The target is a TIGR04255 family protein from the Terrabacteria group, possibly a single domain of it. The site is a largely hydrophobic surface where helical residues lie beside β-strands and a loop, and the binder is a 116-residue nanobody (VHH). All structures and all shifts in binding described here are computed, and none has been confirmed by measurement.

Target sequence: MGRTYTHPPIVEAVCEFRLSPETQWDLAIPGLLYETLRDRFPHRESRLLPELGIEQSQEGIRQEIRTSERILFFAEDRRMFIQVGPRLIAVNCLKPYPTWTQFKPIIAQTWQSLINTVVVKGIDRIGLRYINQINLA

Starting nanobody: QVQLVESGGGLVQPRGSLRLSCAASGFNFRALAMSWYRQAPGKEREMVSTIISFIGITNYSDSVKGRFTISRDNAKNTVYLHMNSLKPEDTAVYYCNAINLGGSPWGQGTQVTVSS

The two are predicted to dock like this:
Amino acid sequence: MGRTYTHPPIVEAVCEFRLSPETQWDLAIPGLLYETLRDRFPHRESRLLPELGIEQSQEGIRQEIRTSERILFFAEDRRMFIQVGPRLIAVNCLKPYPTWTQFKPIIAQTWQSLINTVVVKGIDRIGLRYINQINLA
Amino acid sequence: QVQLVESGGGLVQPRGSLRLSCAASGFNFRALAMSWYRQAPGKEREMVSTIISFIGITNYSDSVKGRFTISRDNAKNTVYLHMNSLKPEDTAVYYCNAINLGGSPWGQGTQVTVSS
């Protein structure tokens, strides 16, 4: 069941935090993050995924494809999941998309789990893709 | 067209206080996040504090937690860093940076020197 994906899901609700290279990141970190997030995201899977360099703006989306290793933490319904890569964490939701009132607290929880686990030395970028992005500006 | 101007630095005694300001022009920086960084001589630039406005969170590096406070004044397009209980290791050039749609440049920075 866990590594049966042959294609990455198309994600249209995502908030990604990409951390600076100075941030120390080791192989234990995904497991430590899982322990803080497992109440909501109990199903952990590892994947080799195309790296979707998703850069969201009010003008559009820019994508770049590379292969990278990711750890995914799925919610029980497998609609919402956390992606964890080297110096990267993202909150993702498949259809049906959450309202902002539902999505925002999950992003905040995910960030809090990150900073409680990792000494963040900087944020290189934040990617945010959400159907009603203009409500966020 | 985006311009960020840091100010408020200076020479201060240990355990003293300073307030840094970051004023933005040509750009509404109610953006996703605003951060203060610092760079000490011979070291890499490091994040000190960030305000992640779209989720209503402020964060601090462990080295400044409890001593520094970030705040923003949207009406003035200004972000502040209130620094208390300053230590010699806080000596650095302090920079603000905005994470926004399309990015933003670094400013010139403002020097903070805490005497030893």

Residues are numbered sequentially along each chain, without an antibody numbering scheme. At the start, the binder's CDR2 loop sets Phe54 among nonpolar target side chains, while its Ile52, Ile55, Ile57 and Asn59 line the target's helical stretch from Lys104 to Ile115. Binder Leu32 in CDR1 and Ile99 in CDR3 meet the strand around target Ile126, and framework residues Tyr37 and Met47 reach the target loop from Val120 to Ile123. Each round makes one change to the template, the best binder so far.

## Round 1: Phe54→Ser

In this round, Phe54→Ser in CDR2 is predicted to render the binder far less sticky toward the target. The phenyl ring contacts target Cys15, Trp100, Ile107, Ile126 and Leu128, whereas the serine variant cannot be placed reliably. A small polar group probably leaves this hydrophobic pocket unfilled. Phe54 stays.

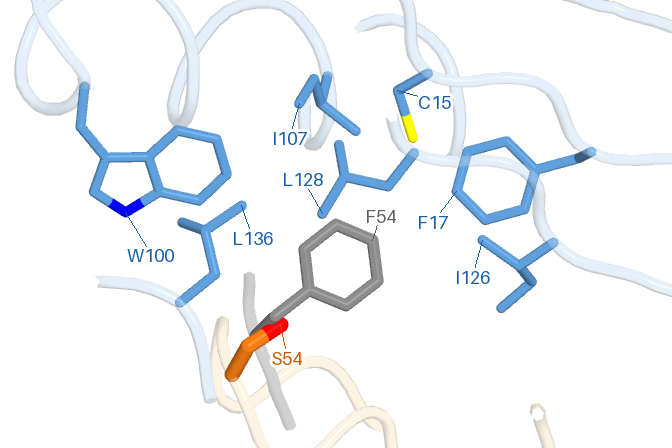
Phe54→Ser is overlaid on the earlier pose, with the old side chain gray, the new one orange and target residues, including Trp100, Ile107 and Leu128, blue. These views use one predicted model apiece and draw its polar contacts as dashes; the text goes by what most predictions agree on, which may be fewer bonds.

## Round 2: Leu101→Tyr

In terms of predicted binding, Leu101→Tyr in CDR3 is an improvement over the template. Leucine has no consistent partner, but tyrosine rests against target Gly127 and hydrogen-bonds to the backbone of target Leu128. Its longer reach and polar tip plausibly suit a strand with accessible backbone. Tyr101 is carried forward.

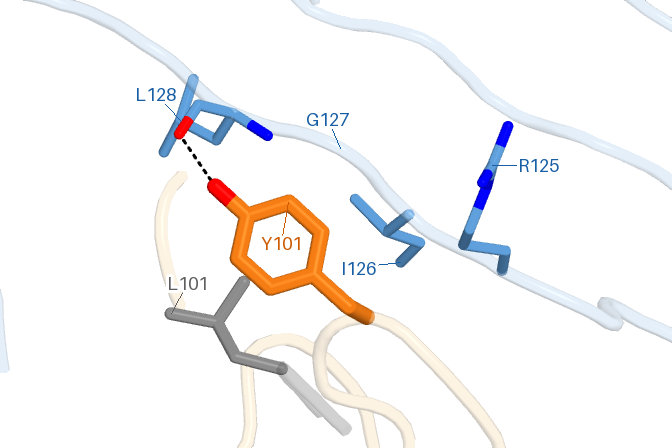
Leu101→Tyr is shown beside target Gly127 and Leu128, with the old binder overlaid on the new pose.

## Round 3: Ile99→Leu

The Ile99→Leu change in CDR3 is expected to leave the binder about as able to bind the target. Leucine keeps the contacts with target Ile123 and Ile126 but loses Arg125, and binder Asn59 loses its hydrogen bond to target Trp111. The retained hydrophobic contacts appear sufficient. The template keeps Ile99.

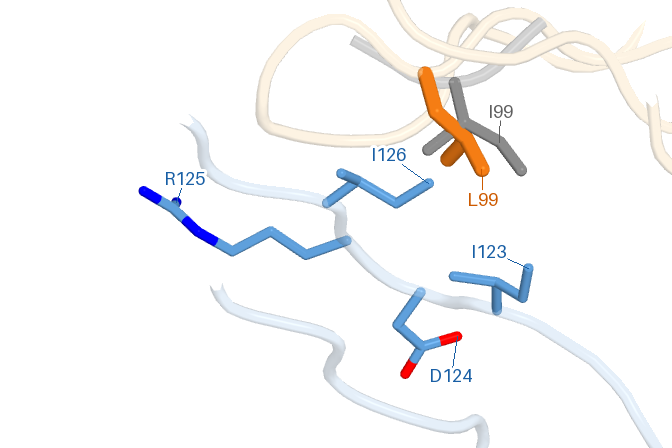
Ile99→Leu is shown against target Ile123 through Ile126.

## Round 4: Arg30→Tyr

For Arg30→Tyr in CDR1, the predicted verdict is neutral. Neither side chain engages the target consistently, which probably explains why trading a charge for a ring matters little. The change is not adopted.

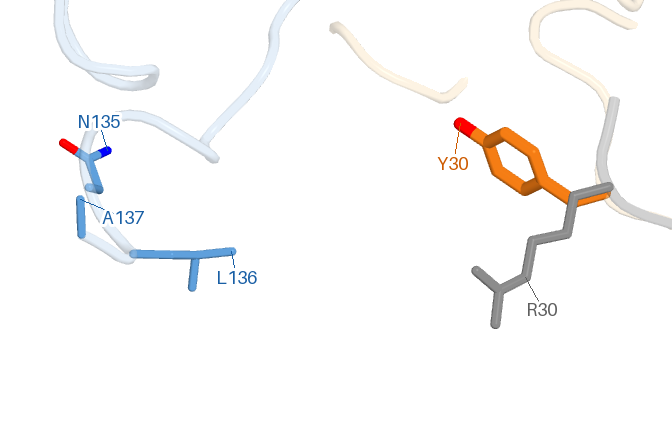
Arg30→Tyr is shown with target Asn135, Leu136 and Ala137.

## Round 5: Ala33→Pro

Here, Ala33→Pro in CDR1 makes the modelled binder much less sticky. Alanine only grazes target Ile126; proline sits against it, but the pose moves. Binder Leu32 loses target Ile126, and binder Met47 loses its contact with target Gly122 and its backbone hydrogen bond to target Lys121. New contacts, including a salt bridge from binder Glu44 to target Lys121, do not compensate. Proline's constrained backbone may misalign the neighbouring residues, and Ala33 remains.

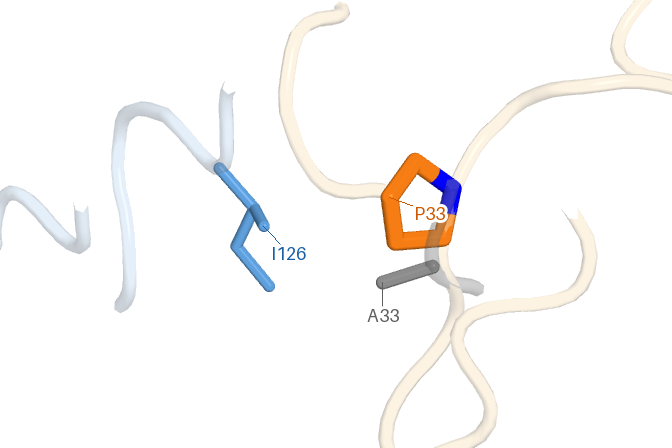
Ala33→Pro is shown next to target Ile126.

## Round 6: Leu32→Tyr

For computed binding, Leu32→Tyr in CDR1 is a step backward from the template. Tyrosine retains leucine's contact with target Ile126 and adds Leu128, so the contacts alone do not explain the loss. A bulky ring with a hydroxyl may fit this nonpolar spot less well. Leu32 is retained.

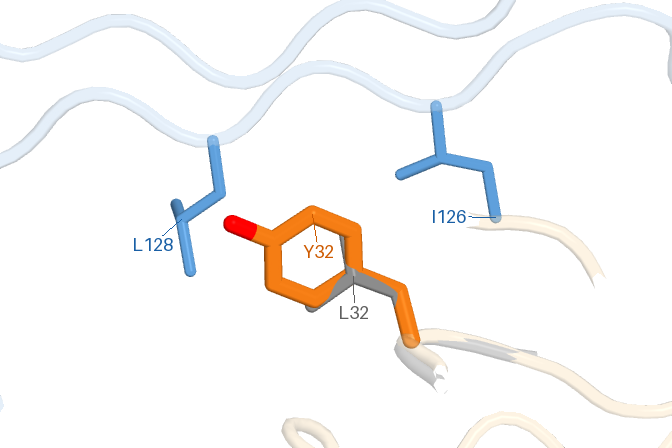
Leu32→Tyr is shown with target Ile126 and Leu128.

## Round 7: Ile52→Pro

The Ile52→Pro variant is predicted to be far less able to bind the target. In CDR2, isoleucine leans on target Trp111, and with proline no dependable binding pose emerges. Proline removes a backbone NH and restricts the chain, which could distort the loop carrying binder Phe54 and Ile55. The change is dropped.

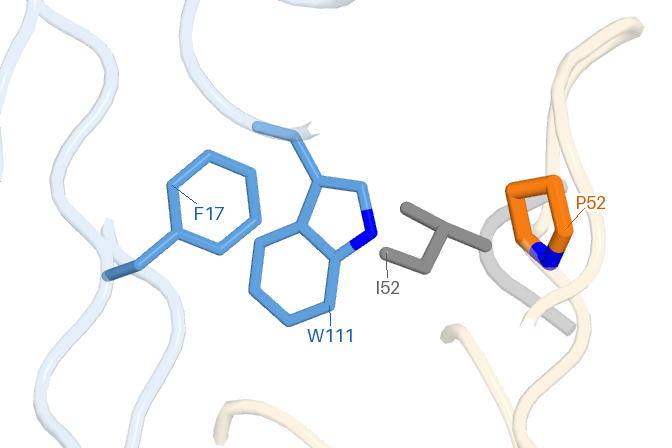
Ile52→Pro is overlaid on the earlier pose near target Phe17 and Trp111.

## Round 8: Tyr101→Arg

For Tyr101→Arg, the computed verdict is a large loss. Tyrosine touches target Gly127 and bonds to the Leu128 backbone, while the arginine variant has no well-defined position on the target. Arginine can also donate hydrogen bonds, but its flexible, charged chain seems a poor substitute for the neutral ring. Tyr101 stays.

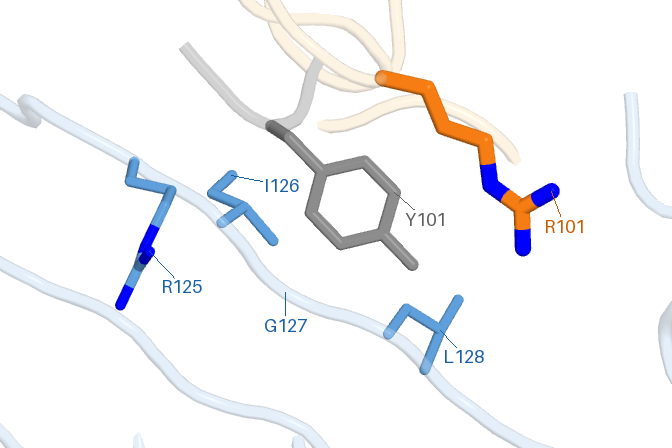
Tyr101→Arg is overlaid on the earlier pose along target Arg125 through Leu128.

## Round 9: Ile52→Val

In this round, Ile52→Val is predicted to make the binder stickier. Valine keeps target Trp111 and adds target Phe17, and binder Ile55 now also reaches Trp111. In the framework, Tyr37 loses target Gly122 and its hydrogen bond to Ile123, and Met47 loses its backbone bond to target Lys121. Removing one carbon may let CDR2 settle closer to the aromatic residues, outweighing those losses. Val52 joins the template.

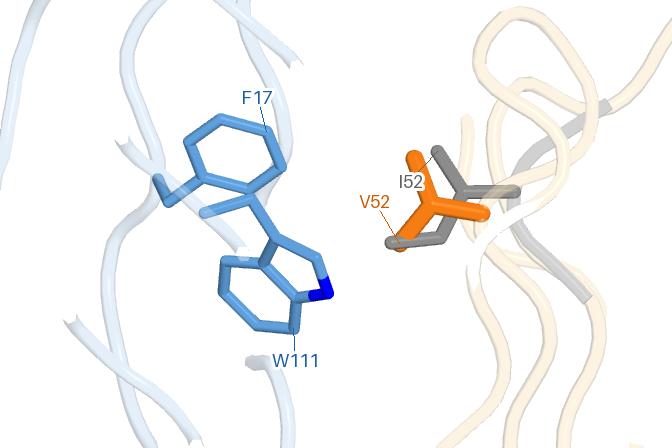
Ile52→Val is shown with target Phe17 and Trp111.

## Round 10: Ala31→Pro

In terms of predicted binding, Ala31→Pro is neither a gain nor a loss. Neither residue holds a lasting contact with the target, and this part of CDR1 appears to tolerate proline better than binder position 33 does. The template keeps Ala31.

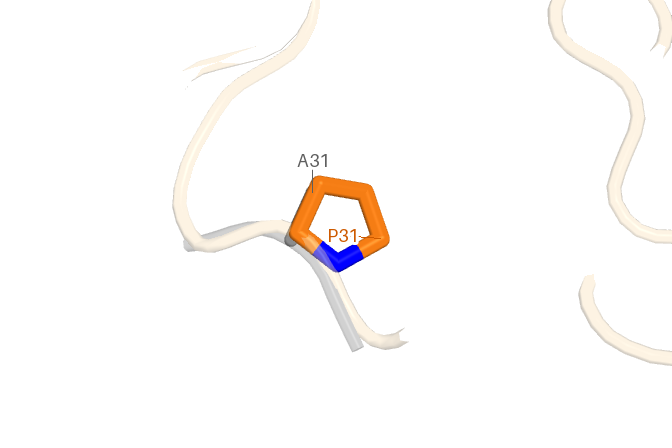
Ala31→Pro is shown with no target residue close enough to draw.

## Round 11: Ile55→Leu

The Ile55→Leu change in CDR2 is expected to leave the binder much less able to bind. Isoleucine covers target Ile107, Ala108 and Trp111, whereas leucine touches Ile107 and Phe17. Binder Val52 also trades target Phe17 and Trp111 for Ile126. Because the two side chains are isomers, shape is the likely cause, with isoleucine's β-branch fitting the helix better. Ile55 remains.

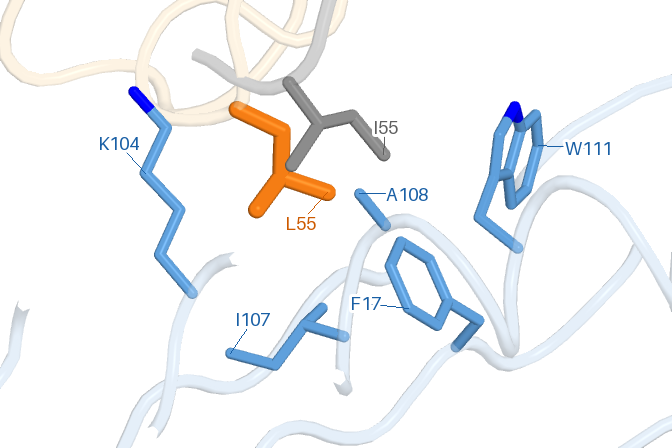
Ile55→Leu is shown among target Phe17, Lys104, Ile107, Ala108 and Trp111.

## Round 12: Leu32→Phe

For Leu32→Phe, the predicted verdict is a large loss. In the current template, leucine contacts target Ile126 and Leu128; phenylalanine keeps neither, and the binder repositions. Binder Val52 leaves target Phe17 and Trp111, and binder Met47 leaves target Lys121. Fresh contacts, such as binder Ile55 with target Trp100, do not offset this. The ring is probably too bulky for the original fit, and Leu32 stays.

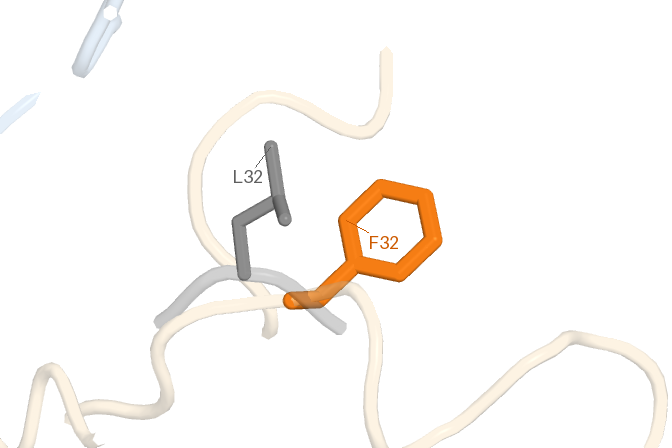
Leu32→Phe is shown with the old binder overlaid on the new pose and no target residue near enough to draw.

## Round 13: Tyr101→Gly

Here, Tyr101→Gly renders the modelled binder far less sticky. Tyrosine only brushes target Arg125 in this template, and glycine has no regular contact. Binder Ile57 loses target Gln112, while binder Phe54 gains target Ile126. These small differences hardly account for the drop, though glycine may make CDR3 too flexible. Tyr101 is retained.

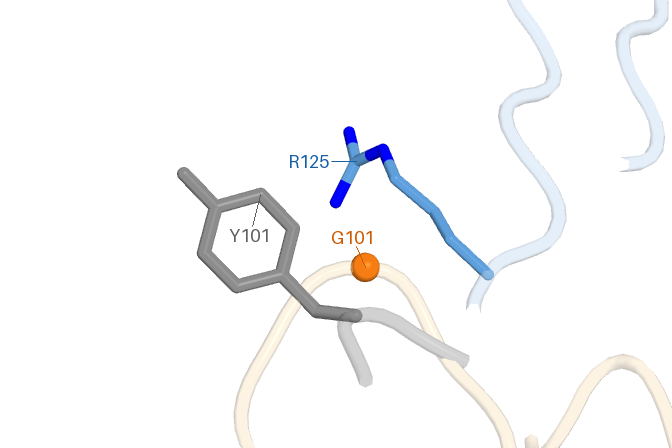
Tyr101→Gly is shown beside target Arg125.

## Round 14: Ile99→Val

For computed binding, Ile99→Val is about level with the template. Valine preserves the contacts with target Ile123, Arg125 and Ile126, and binder Phe54 gains target Ile126. Together with the leucine result, this suggests that the position accepts several branched aliphatic shapes. Ile99 remains.

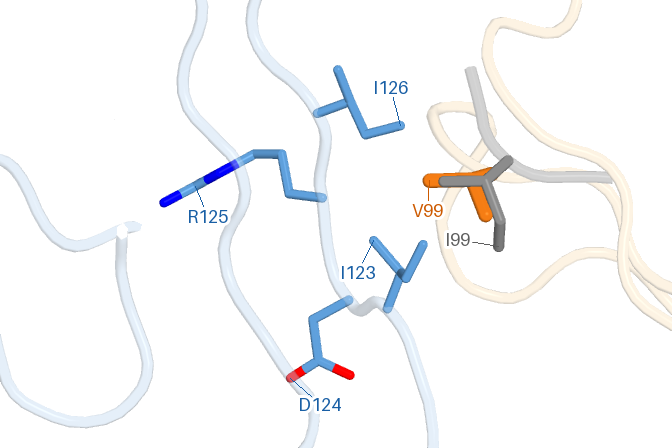
Ile99→Val is shown against target Ile123 through Ile126.

## Round 15: Asn100→Val

The Asn100→Val variant is predicted to be better able to bind the target. This CDR3 asparagine barely reaches target Ile126, and valine makes no persistent contact. Elsewhere, binder Phe54 gains target Ile126 and binder Leu32 loses target Leu128. The same Phe54 contact accompanies a neutral result in round 14, so the contacts offer no clear explanation; valine may instead favor a useful loop conformation. Val100 is carried forward.

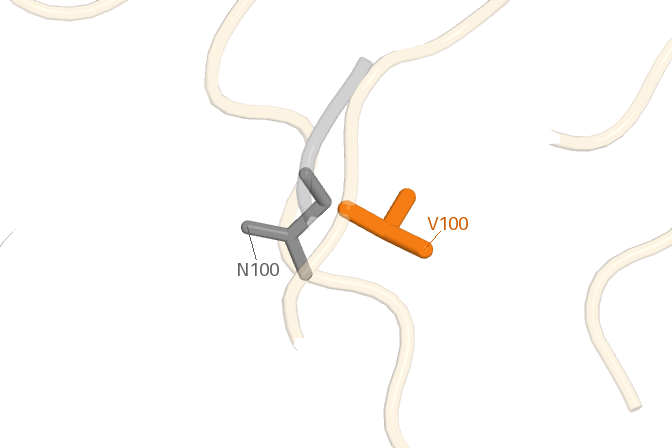
Asn100→Val is shown with no target residue close enough to draw.

## Round 16: Tyr101→His

For Tyr101→His, the computed verdict is a loss. In this template, tyrosine again hydrogen-bonds to the backbone of target Leu128, a residue that histidine only skims. The shorter side chain probably cannot span the gap. The change is not adopted.

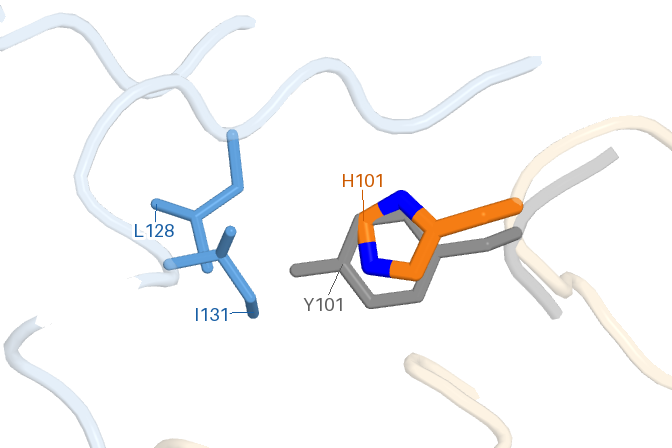
Tyr101→His is shown with target Leu128 and Ile131.

## Round 17: Leu32→Val

In this round, Leu32→Val is predicted to make the binder much less sticky. Leucine rests on target Ile126, while the valine variant yields no trustworthy pose. Valine may be too short, and the two aromatic replacements too large, for a closely fitted space. Leu32 stays.

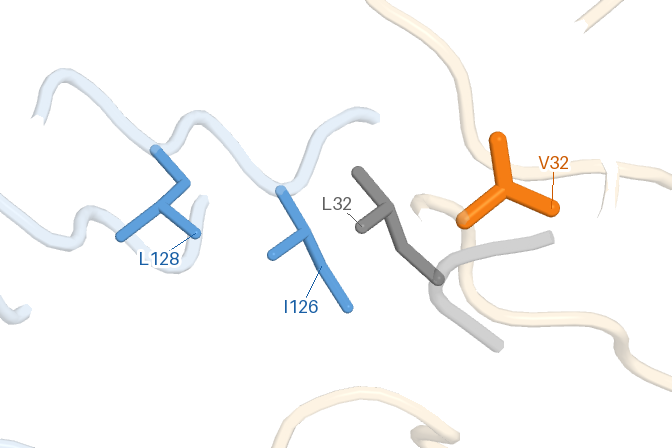
Leu32→Val is shown with target Ile126 and Leu128.

## The resulting design

The best design combines Ile52→Val, Asn100→Val and Leu101→Tyr. It is predicted to bind far better than the starting nanobody, and its interface is modelled with confidence.

Final sequence: QVQLVESGGGLVQPRGSLRLSCAASGFNFRALAMSWYRQAPGKEREMVSTIVSFIGITNYSDSVKGRFTISRDNAKNTVYLHMNSLKPEDTAVYYCNAIVYGGSPWGQGTQVTVSS

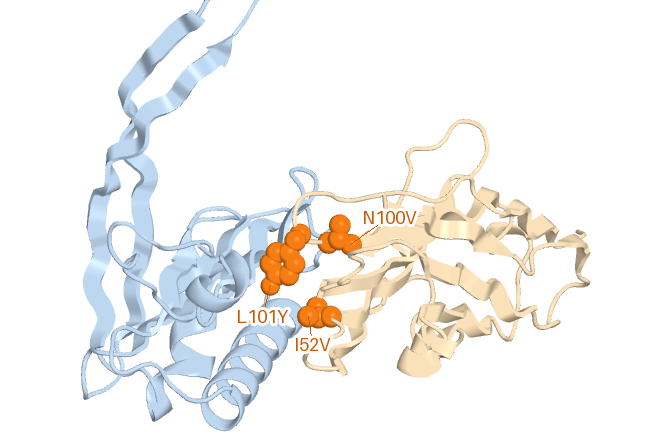
The final complex shows the target in pale blue and the binder in pale orange, with side chains that differ from the start as orange spheres.

The predictions favor a binder with a closely fitted hydrophobic CDR2. Its Phe54 fills the pocket formed by target Cys15, Trp100, Ile107, Ile126 and Leu128, its compact Val52 meets target Phe17 and Trp111, and its β-branched Ile55 lies along the helix. Binder Ile57, Asn59 and Met47 add contacts but are untested.

Along the target strand, the predictions favor leucine at binder position 32 against target Ile126, a branched aliphatic residue at binder position 99, and tyrosine at binder position 101, within hydrogen-bonding reach of the target Leu128 backbone. Valine is preferred to asparagine at binder position 100, apparently for indirect reasons, while positions 30 and 31 are indifferent to the single change tried at each.

The binder changes to avoid, on these predictions, are proline at 33 or 52, serine at 54, leucine at 55, tyrosine, phenylalanine or valine at 32, and arginine, glycine or histidine at 101. Hydrophobicity alone appears insufficient at this site, where side-chain length and branching also need to match.